How does a binder grip a surface crowded with charge? This site on an actinomycete 6,7-dimethyl-8-ribityllumazine synthase sets helices bearing acidic and basic side chains beside a loop rich in glycine and proline. Polar groups that give up water need new partners, while the loop offers little bulk to grasp.

The target sequence: MSKEGLPEISVNGKGRKVAVIAAQWYGKVTDALTERASQTLEEAGAEVTVVRVPGTFELPVACARLADKFDAMIALGVVVRGGTPHFDYVCEGATQGLIQVMVDTGKPIGFGVLTCNTEQEAIDRSGLPGSAEDKGREAAEAVLATLEAIESV

The starting binder, a nanobody numbered sequentially along its chain: QVQLVESGGGLVQAGDSLRLSCAASGLNSGTSAMGWFRQAPGREREFVASIFLRNGKTYGTDSVKGRFAISRDNAKNTMYLQMNSLKPEDTAVYYCAAAETSRNKPLKTYWGQGTQVTVSS

Predicted complex (target, then binder):
Amino acid sequence: MSKEGLPEISVNGKGRKVAVIAAQWYGKVTDALTERASQTLEEAGAEVTVVRVPGTFELPVACARLADKFDAMIALGVVVRGGTPHFDYVCEGATQGLIQVMVDTGKPIGFGVLTCNTEQEAIDRSGLPGSAEDKGREAAEAVLATLEAIESV
Amino acid sequence: QVQLVESGGGLVQAGDSLRLSCAASGLNSGTSAMGWFRQAPGREREFVASIFLRNGKTYGTDSVKGRFAISRDNAKNTMYLQMNSLKPEDTAVYYCAAAETSRNKPLKTYWGQGTQVTVSS
Repeated sequence: MSKEGLPEISVNGKGRKVAVIAAQWYGKVTDALTERASQTLEEAGAEVTVVRVPGTFELPVACARLADKFDAMIALGVVVRGGTPHFDYVCEGATQGLIQVMVDTGKPIGFGVLTCNTEQEAIDRSGLPGSAEDKGREAAEAVLATLEAIESV
Repeated sequence: QVQLVESGGGLVQAGDSLRLSCAASGLNSGTSAMGWFRQAPGREREFVASIFLRNGKTYGTDSVKGRFAISRDNAKNTMYLQMNSLKPEDTAVYYCAAAETSRNKPLKTYWGQGTQVTVSS
């Protein structure tokens, strides 16, 4: 067992419905993020629905349209500098849009939008073997922990 | 505690097929994915293909798309890489890898010792 002493207090998803909304662009990474988020949610007992959208820019509208059906959402995407003509615009637009949806709906959105200078940087956060981080798991854990904190009051 | 042993490498001709095996022991519920990497002389180790253990979903890098297929036999805890239409550029040491994820720790990757694949033209 880990000796981290952290939320071993495990996240609890029982009774929660969570949508995992993932961009199709950079599918190797976004599919990995999707699998890691979905597995994390399912292991915590949550009911998971996966929705795919074309790209990161579509994540806010998908979250907005799905919010009424779910307790929380996870938004997964990858933007690589030089992979779109408007890197900074896409990154900022998606981030601000997702924040606006969270504020407007009062529902947590797990933030798994990776903004990178290279594809390798995205792979390194994907949870694939050899990567340094597991951002899909992290986004799912943050969402469930946030729901639990909100519901405890 | 996860141990990975590759086999099936060897010398083949361009256009041939070869199947690599990775025997795994010590897998646990924290093991989320397995995969293959390769390293050619003078180059960085590169991702080849992966499989997620929960649902069997697979991915492969673009340079091997359509030629290599990763699969797994759950009963034997063995992962395979089927390599078809081999090219001299596929010459490398191939490594089996497993990703273990933990709520309280960074992702940890276990590596095998590697098996040599040499494709002569």

Nothing here has been measured; structures and effects on binding all come from computation.

What happens with L107H, where the binder's CDR3 Leu107 rests against target Gly127? The replacement is predicted to weaken binding. No reliable pose emerges, so we can only guess that a polar ring suits this spot less well than leucine.

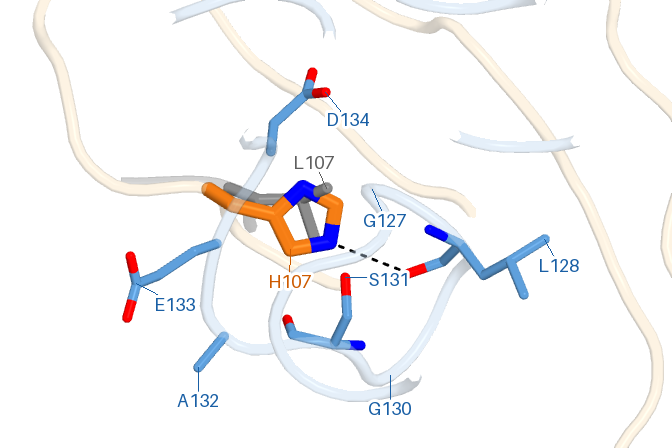
L107H near target Gly127 and Ala132, with the old side chain gray, the new one orange and the target blue. Here and below, any dashes link polar atoms that lie close in one sampled model; the description keeps to bonds found in a majority of the models.

How do S102W and R103I fare in CDR3? Ser102 grazes target Arg137, and Arg103 brushes several target residues, including Val11 and Glu141. This design is expected to hurt binding. Trp102 makes a backbone hydrogen bond with Arg137 and Ile103 meets Val11 and Glu141, but framework Phe47 leaves target Lys28. Losing a positive charge near Glu141 may matter, though the contacts don't settle it.

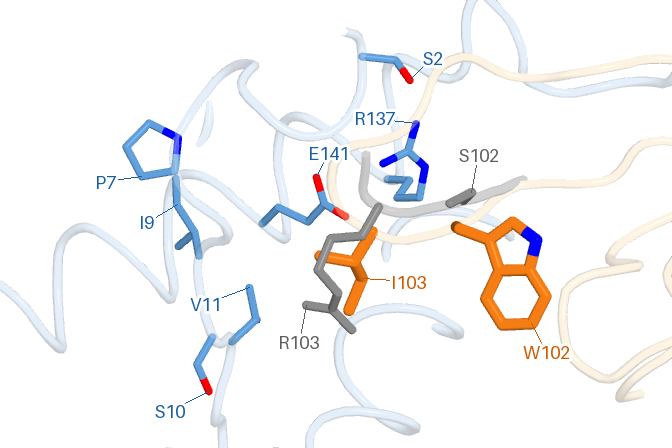
S102W and R103I beside target Val11, Arg137 and Glu141.

What about Y59A with T101S? In CDR2, Tyr59 lies against target Asp31 and hydrogen-bonds to its backbone; in CDR3, Thr101 hydrogen-bonds to target Asp134. The pair is predicted to boost binding and becomes the running best. Ala59 has no lasting contact, while Ser101 bonds to both Asp134 and Arg137. A smaller hydroxyl side chain may fit better between them, but either replacement could be responsible.

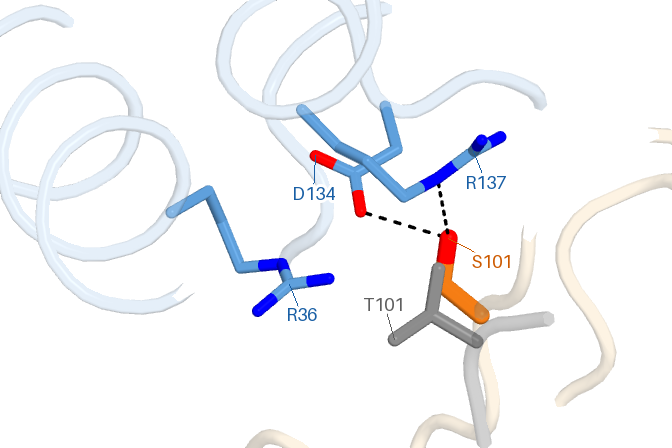
T101S with target Asp134 and Arg137.

Suppose we make S101N and L107G, altering that serine and the leucine on target Gly127? Binding is predicted to weaken sharply, and the binder's placement becomes uncertain. Asparagine may crowd the serine's niche, while glycine removes packing and may loosen CDR3.

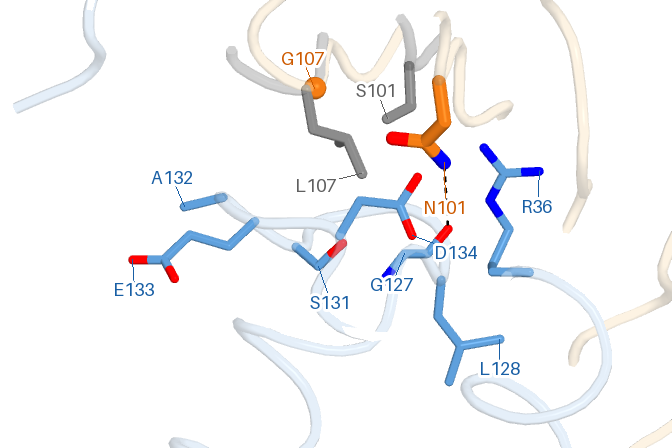
S101N and L107G near target Gly127 and Asp134.

What does one methyl group do in S32T, where CDR1 Ser32 lies against target Arg36? It is predicted to be beneficial, and this design is now the running best. Thr32 keeps that contact, while binder Leu107 gains a backbone hydrogen bond to target Ala132 and touches Glu133. The branched side chain may subtly adjust how the binder sits.

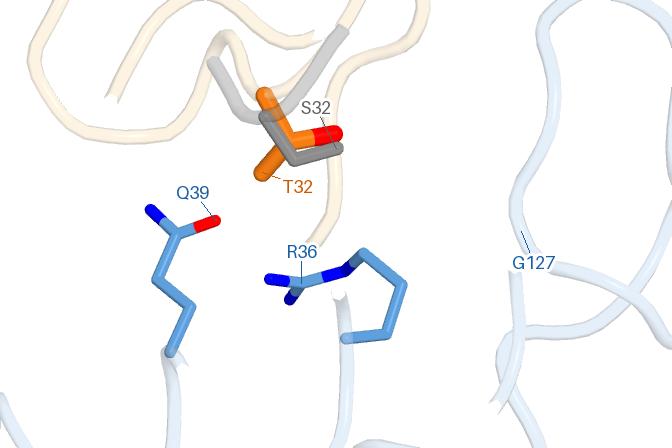
S32T beside target Arg36 and Gln39.

What follows from R54L with S101K? CDR2 Arg54 touches target Gln39 and forms salt bridges with Glu42 and Glu43; Ser101 bonds to target Asp134. The prediction is a large loss of binding, with no dependable pose. Leucine cannot pair with glutamates, and lysine may be too long for the serine's place.

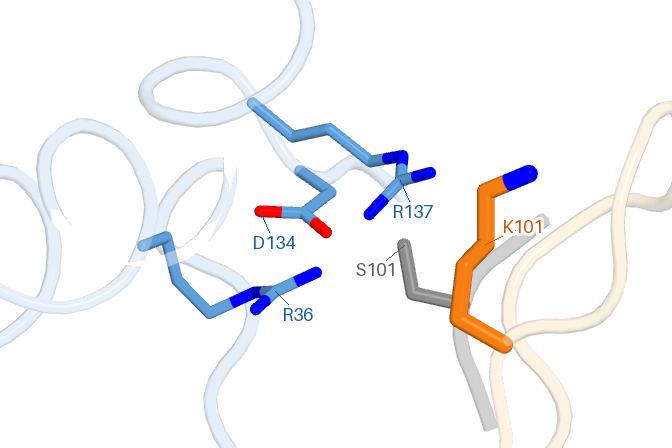
S101K near target Arg36, Asp134 and Arg137.

And S101K alone, replacing the serine bonded to target Asp134? It is predicted to diminish binding, though less severely. Lys101 pairs with target Glu43 instead, apparently a poor trade for the short hydrogen bond. The comparison suggests that R54L added harm of its own.

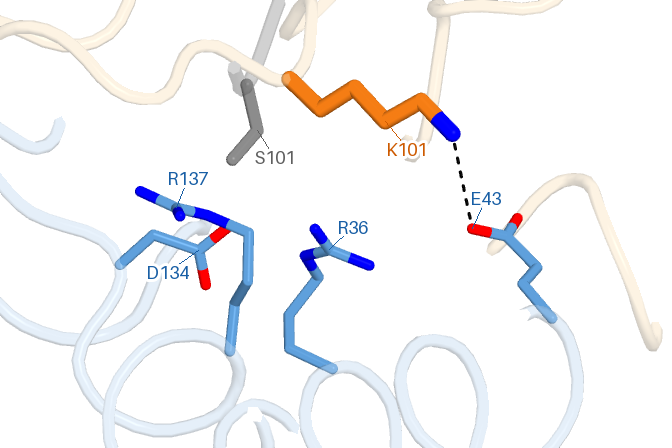
S101K with target Glu43, Asp134 and Arg137.

Where do T32S and T109I lead? Thr32 touches target Arg36, while CDR3 Thr109 covers target Pro129 and Gly130 and hydrogen-bonds to the latter's backbone. The design is predicted to be strongly deleterious, and its pose is unresolved. It undoes a favorable replacement, and isoleucine has no hydroxyl to offer Gly130.

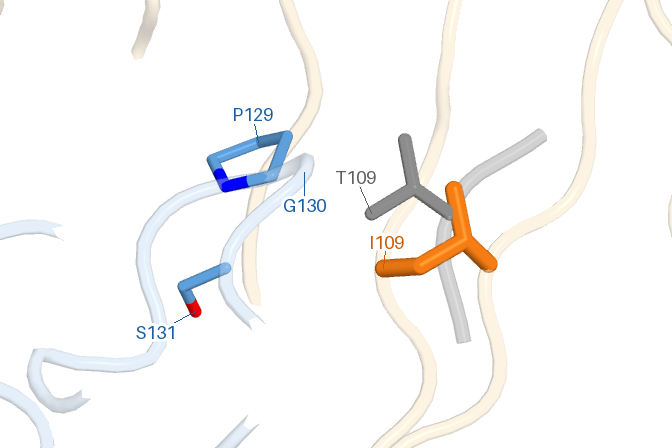
T109I beside target Pro129 and Gly130.

What of A98W and A99M in CDR3, where Ala98 skims target Pro129 and Ala99 sits against it? They are expected to hurt binding badly. No trustworthy pose is found; plausibly, the added bulk leaves too little room for the proline.

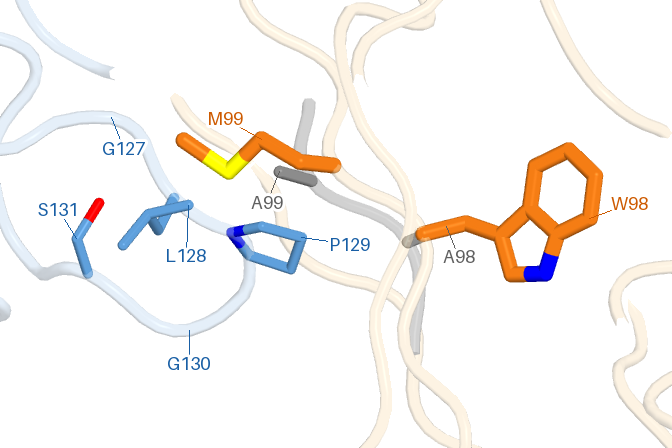
A98W and A99M near target Pro129.

How does A98L with L107F compare? Ala98 again skims target Pro129, and Leu107 contacts target Gly127, Ala132 and Glu133. The pair is predicted to be neutral, so the running best stands. Leu98 remains marginal, while Phe107 spreads across Gly127 and Ser131 through Asp134 without the backbone bond to Ala132. Broader packing may simply offset that loss.

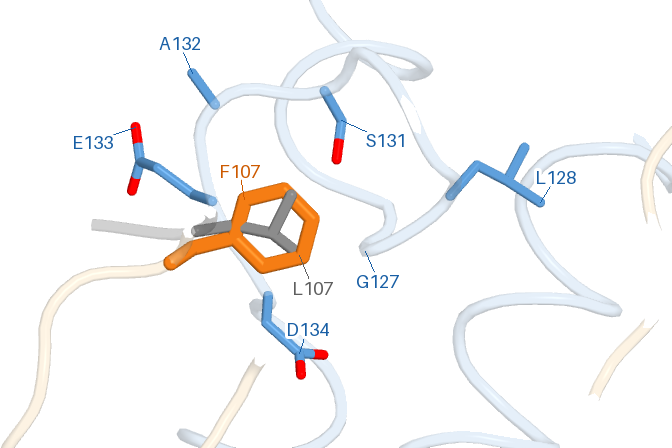
L107F with target Gly127 and Ser131 through Asp134.

What comes of A33S and S102K, with CDR1 Ala33 on target Pro129 and Ser102 at the fringe of target Arg137? This design is predicted to strengthen binding and takes over as the running best. Both positions keep essentially the same contacts, which leaves the gain unexplained and its source uncertain.

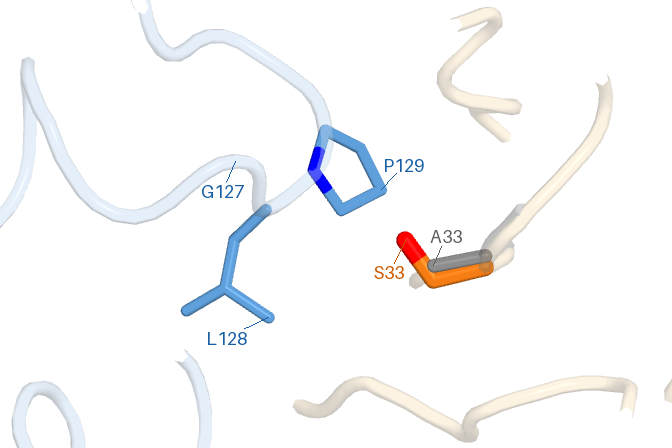
A33S beside target Leu128 and Pro129.

Now, what about N104E and T109A? CDR3 Asn104 lightly touches target Ile9 and Arg137, and Thr109 holds target Pro129 and Gly130. Predicted binding falls steeply. Ala109 touches only Gly130, without the hydrogen bond, and binder Ala99 loses Pro129. A looser hold on the loop is a likely cause, though Glu104 also brings negative charge near target Glu141.

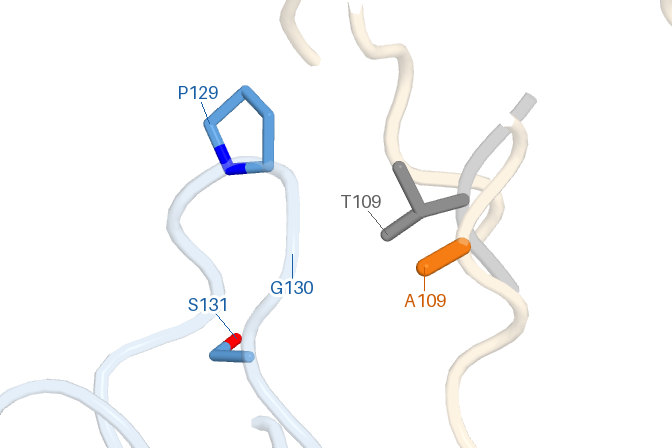
T109A near target Pro129 and Gly130.

How does S101R do in place of the serine linking target Asp134 and Arg137? It is predicted to diminish binding greatly. Like lysine, Arg101 turns to target Glu43, and binder Ser33, Phe52 and Lys57 lose packing on target Pro129, Arg36 and Glu35, respectively. A long cation here seems to displace the binder.

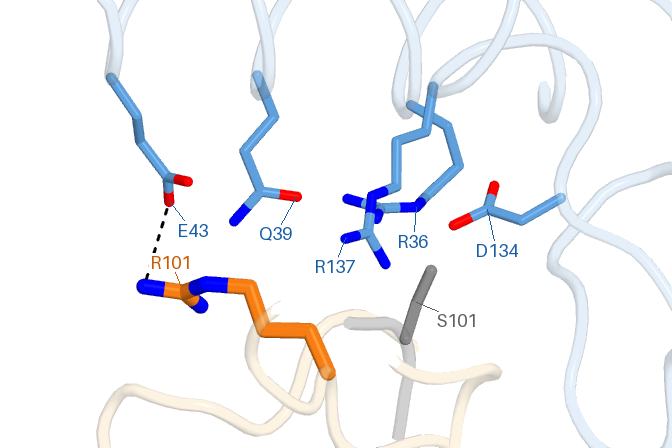
S101R with target Glu43, Asp134 and Arg137.

What happens with T32M and S50D, where Thr32 meets target Arg36 and CDR2 Ser50 grazes target Leu128? The design is expected to hurt binding. Met32 reaches across the target's helix and loop, and Asp50 pairs with target Lys28. Yet binder Ser33, Phe52 and Arg54 lose Pro129, Arg36 and Gln39, respectively, suggesting that new contacts come at the expense of the existing fit.

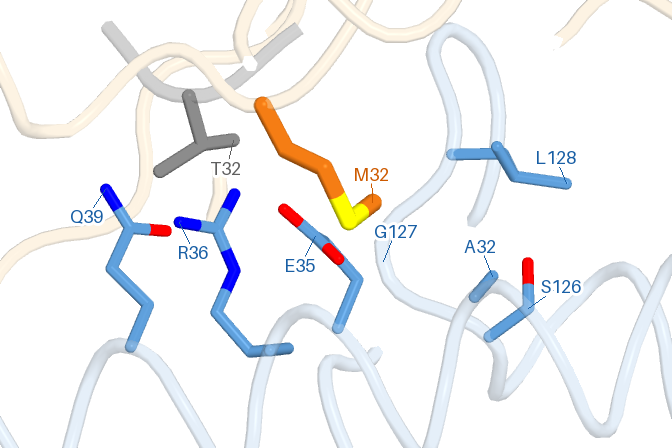
T32M among target Glu35, Arg36, Gly127 and Leu128.

Consider T32S with R54E: what changes, given Thr32 on target Arg36, and Arg54 touching target Gln39 and paired with Glu42? The pair is predicted to be highly deleterious. Ser32 and Glu54 retain the packing, but Glu54 now faces Glu42 with like charge. Repulsion probably compounds the loss of threonine's methyl.

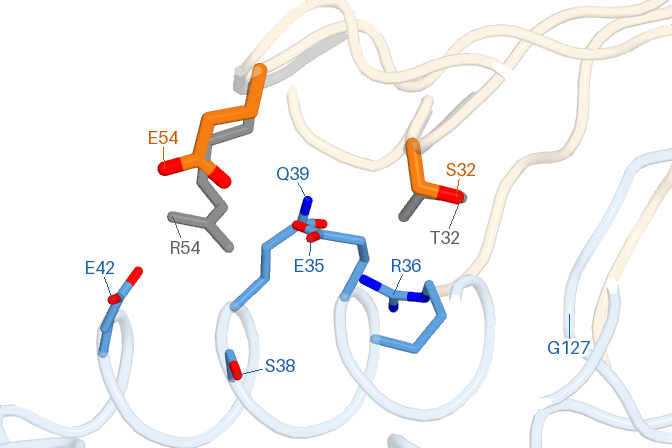
T32S and R54E with target Arg36, Gln39 and Glu42.

And what of K57N with K102S, where CDR2 Lys57 forms a salt bridge with target Glu35 and Lys102 brushes target Arg137? They are predicted to weaken binding markedly. Asn57 offers Glu35 a hydrogen bond in place of the ion pair, and Ser102 stays peripheral. Both remove positive charge facing an acid-rich target, so either could contribute.

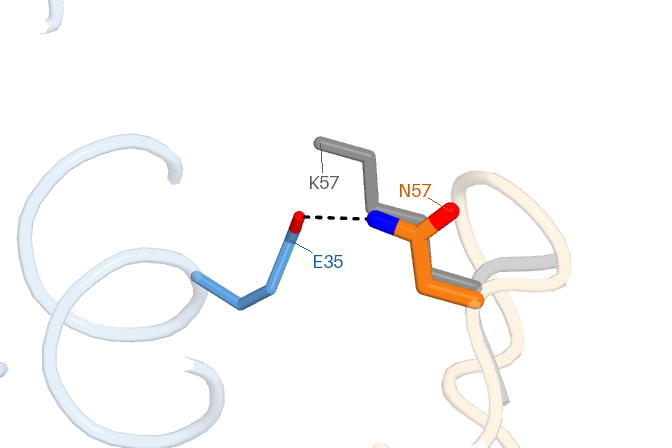
K57N beside target Glu35.

The best design overall carries S32T, A33S, Y59A, T101S and S102K. It has a confidently modelled interface and is predicted to bind far better than the starting nanobody.

Its sequence: QVQLVESGGGLVQAGDSLRLSCAASGLNSGTTSMGWFRQAPGREREFVASIFLRNGKTAGTDSVKGRFAISRDNAKNTMYLQMNSLKPEDTAVYYCAAAESKRNKPLKTYWGQGTQVTVSS

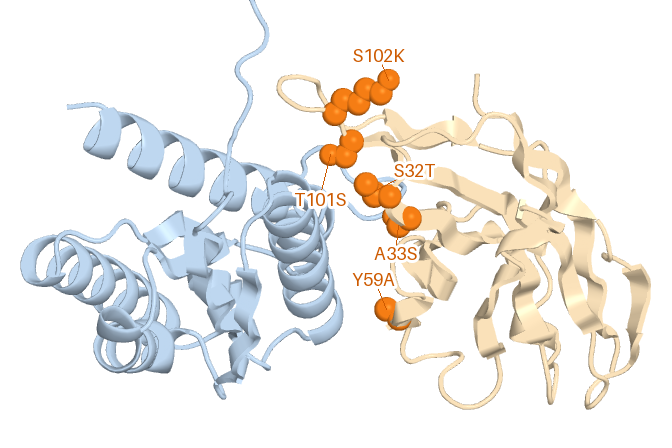
The final complex, with the target pale blue, the binder pale orange and side chains that differ from the start as orange spheres.

So what does this target want? The predictions favor a close fit around its Pro129 and Gly130, supplied by the binder's small Ser33 and Ala99, aromatic Phe37 and hydroxyl-bearing Thr109, with a hydrophobic residue at 107 against target Gly127. Along the helix, they favor binder Thr32 and Phe52 against Arg36, Asn55 and Lys57 at Glu35, and Arg54 at Glu42. Binder position 101 does best with a small hydroxyl that reaches target Asp134 and Arg137.

The predictions argue against long cations at 101 and histidine at 107. Less directly, since these replacements came in pairs, they discourage bulk at 99, loss of the hydroxyl at 109 and loss of positive charge at 54 or 57. An added salt bridge or wider contact is not expected to help if it unsettles the existing fit.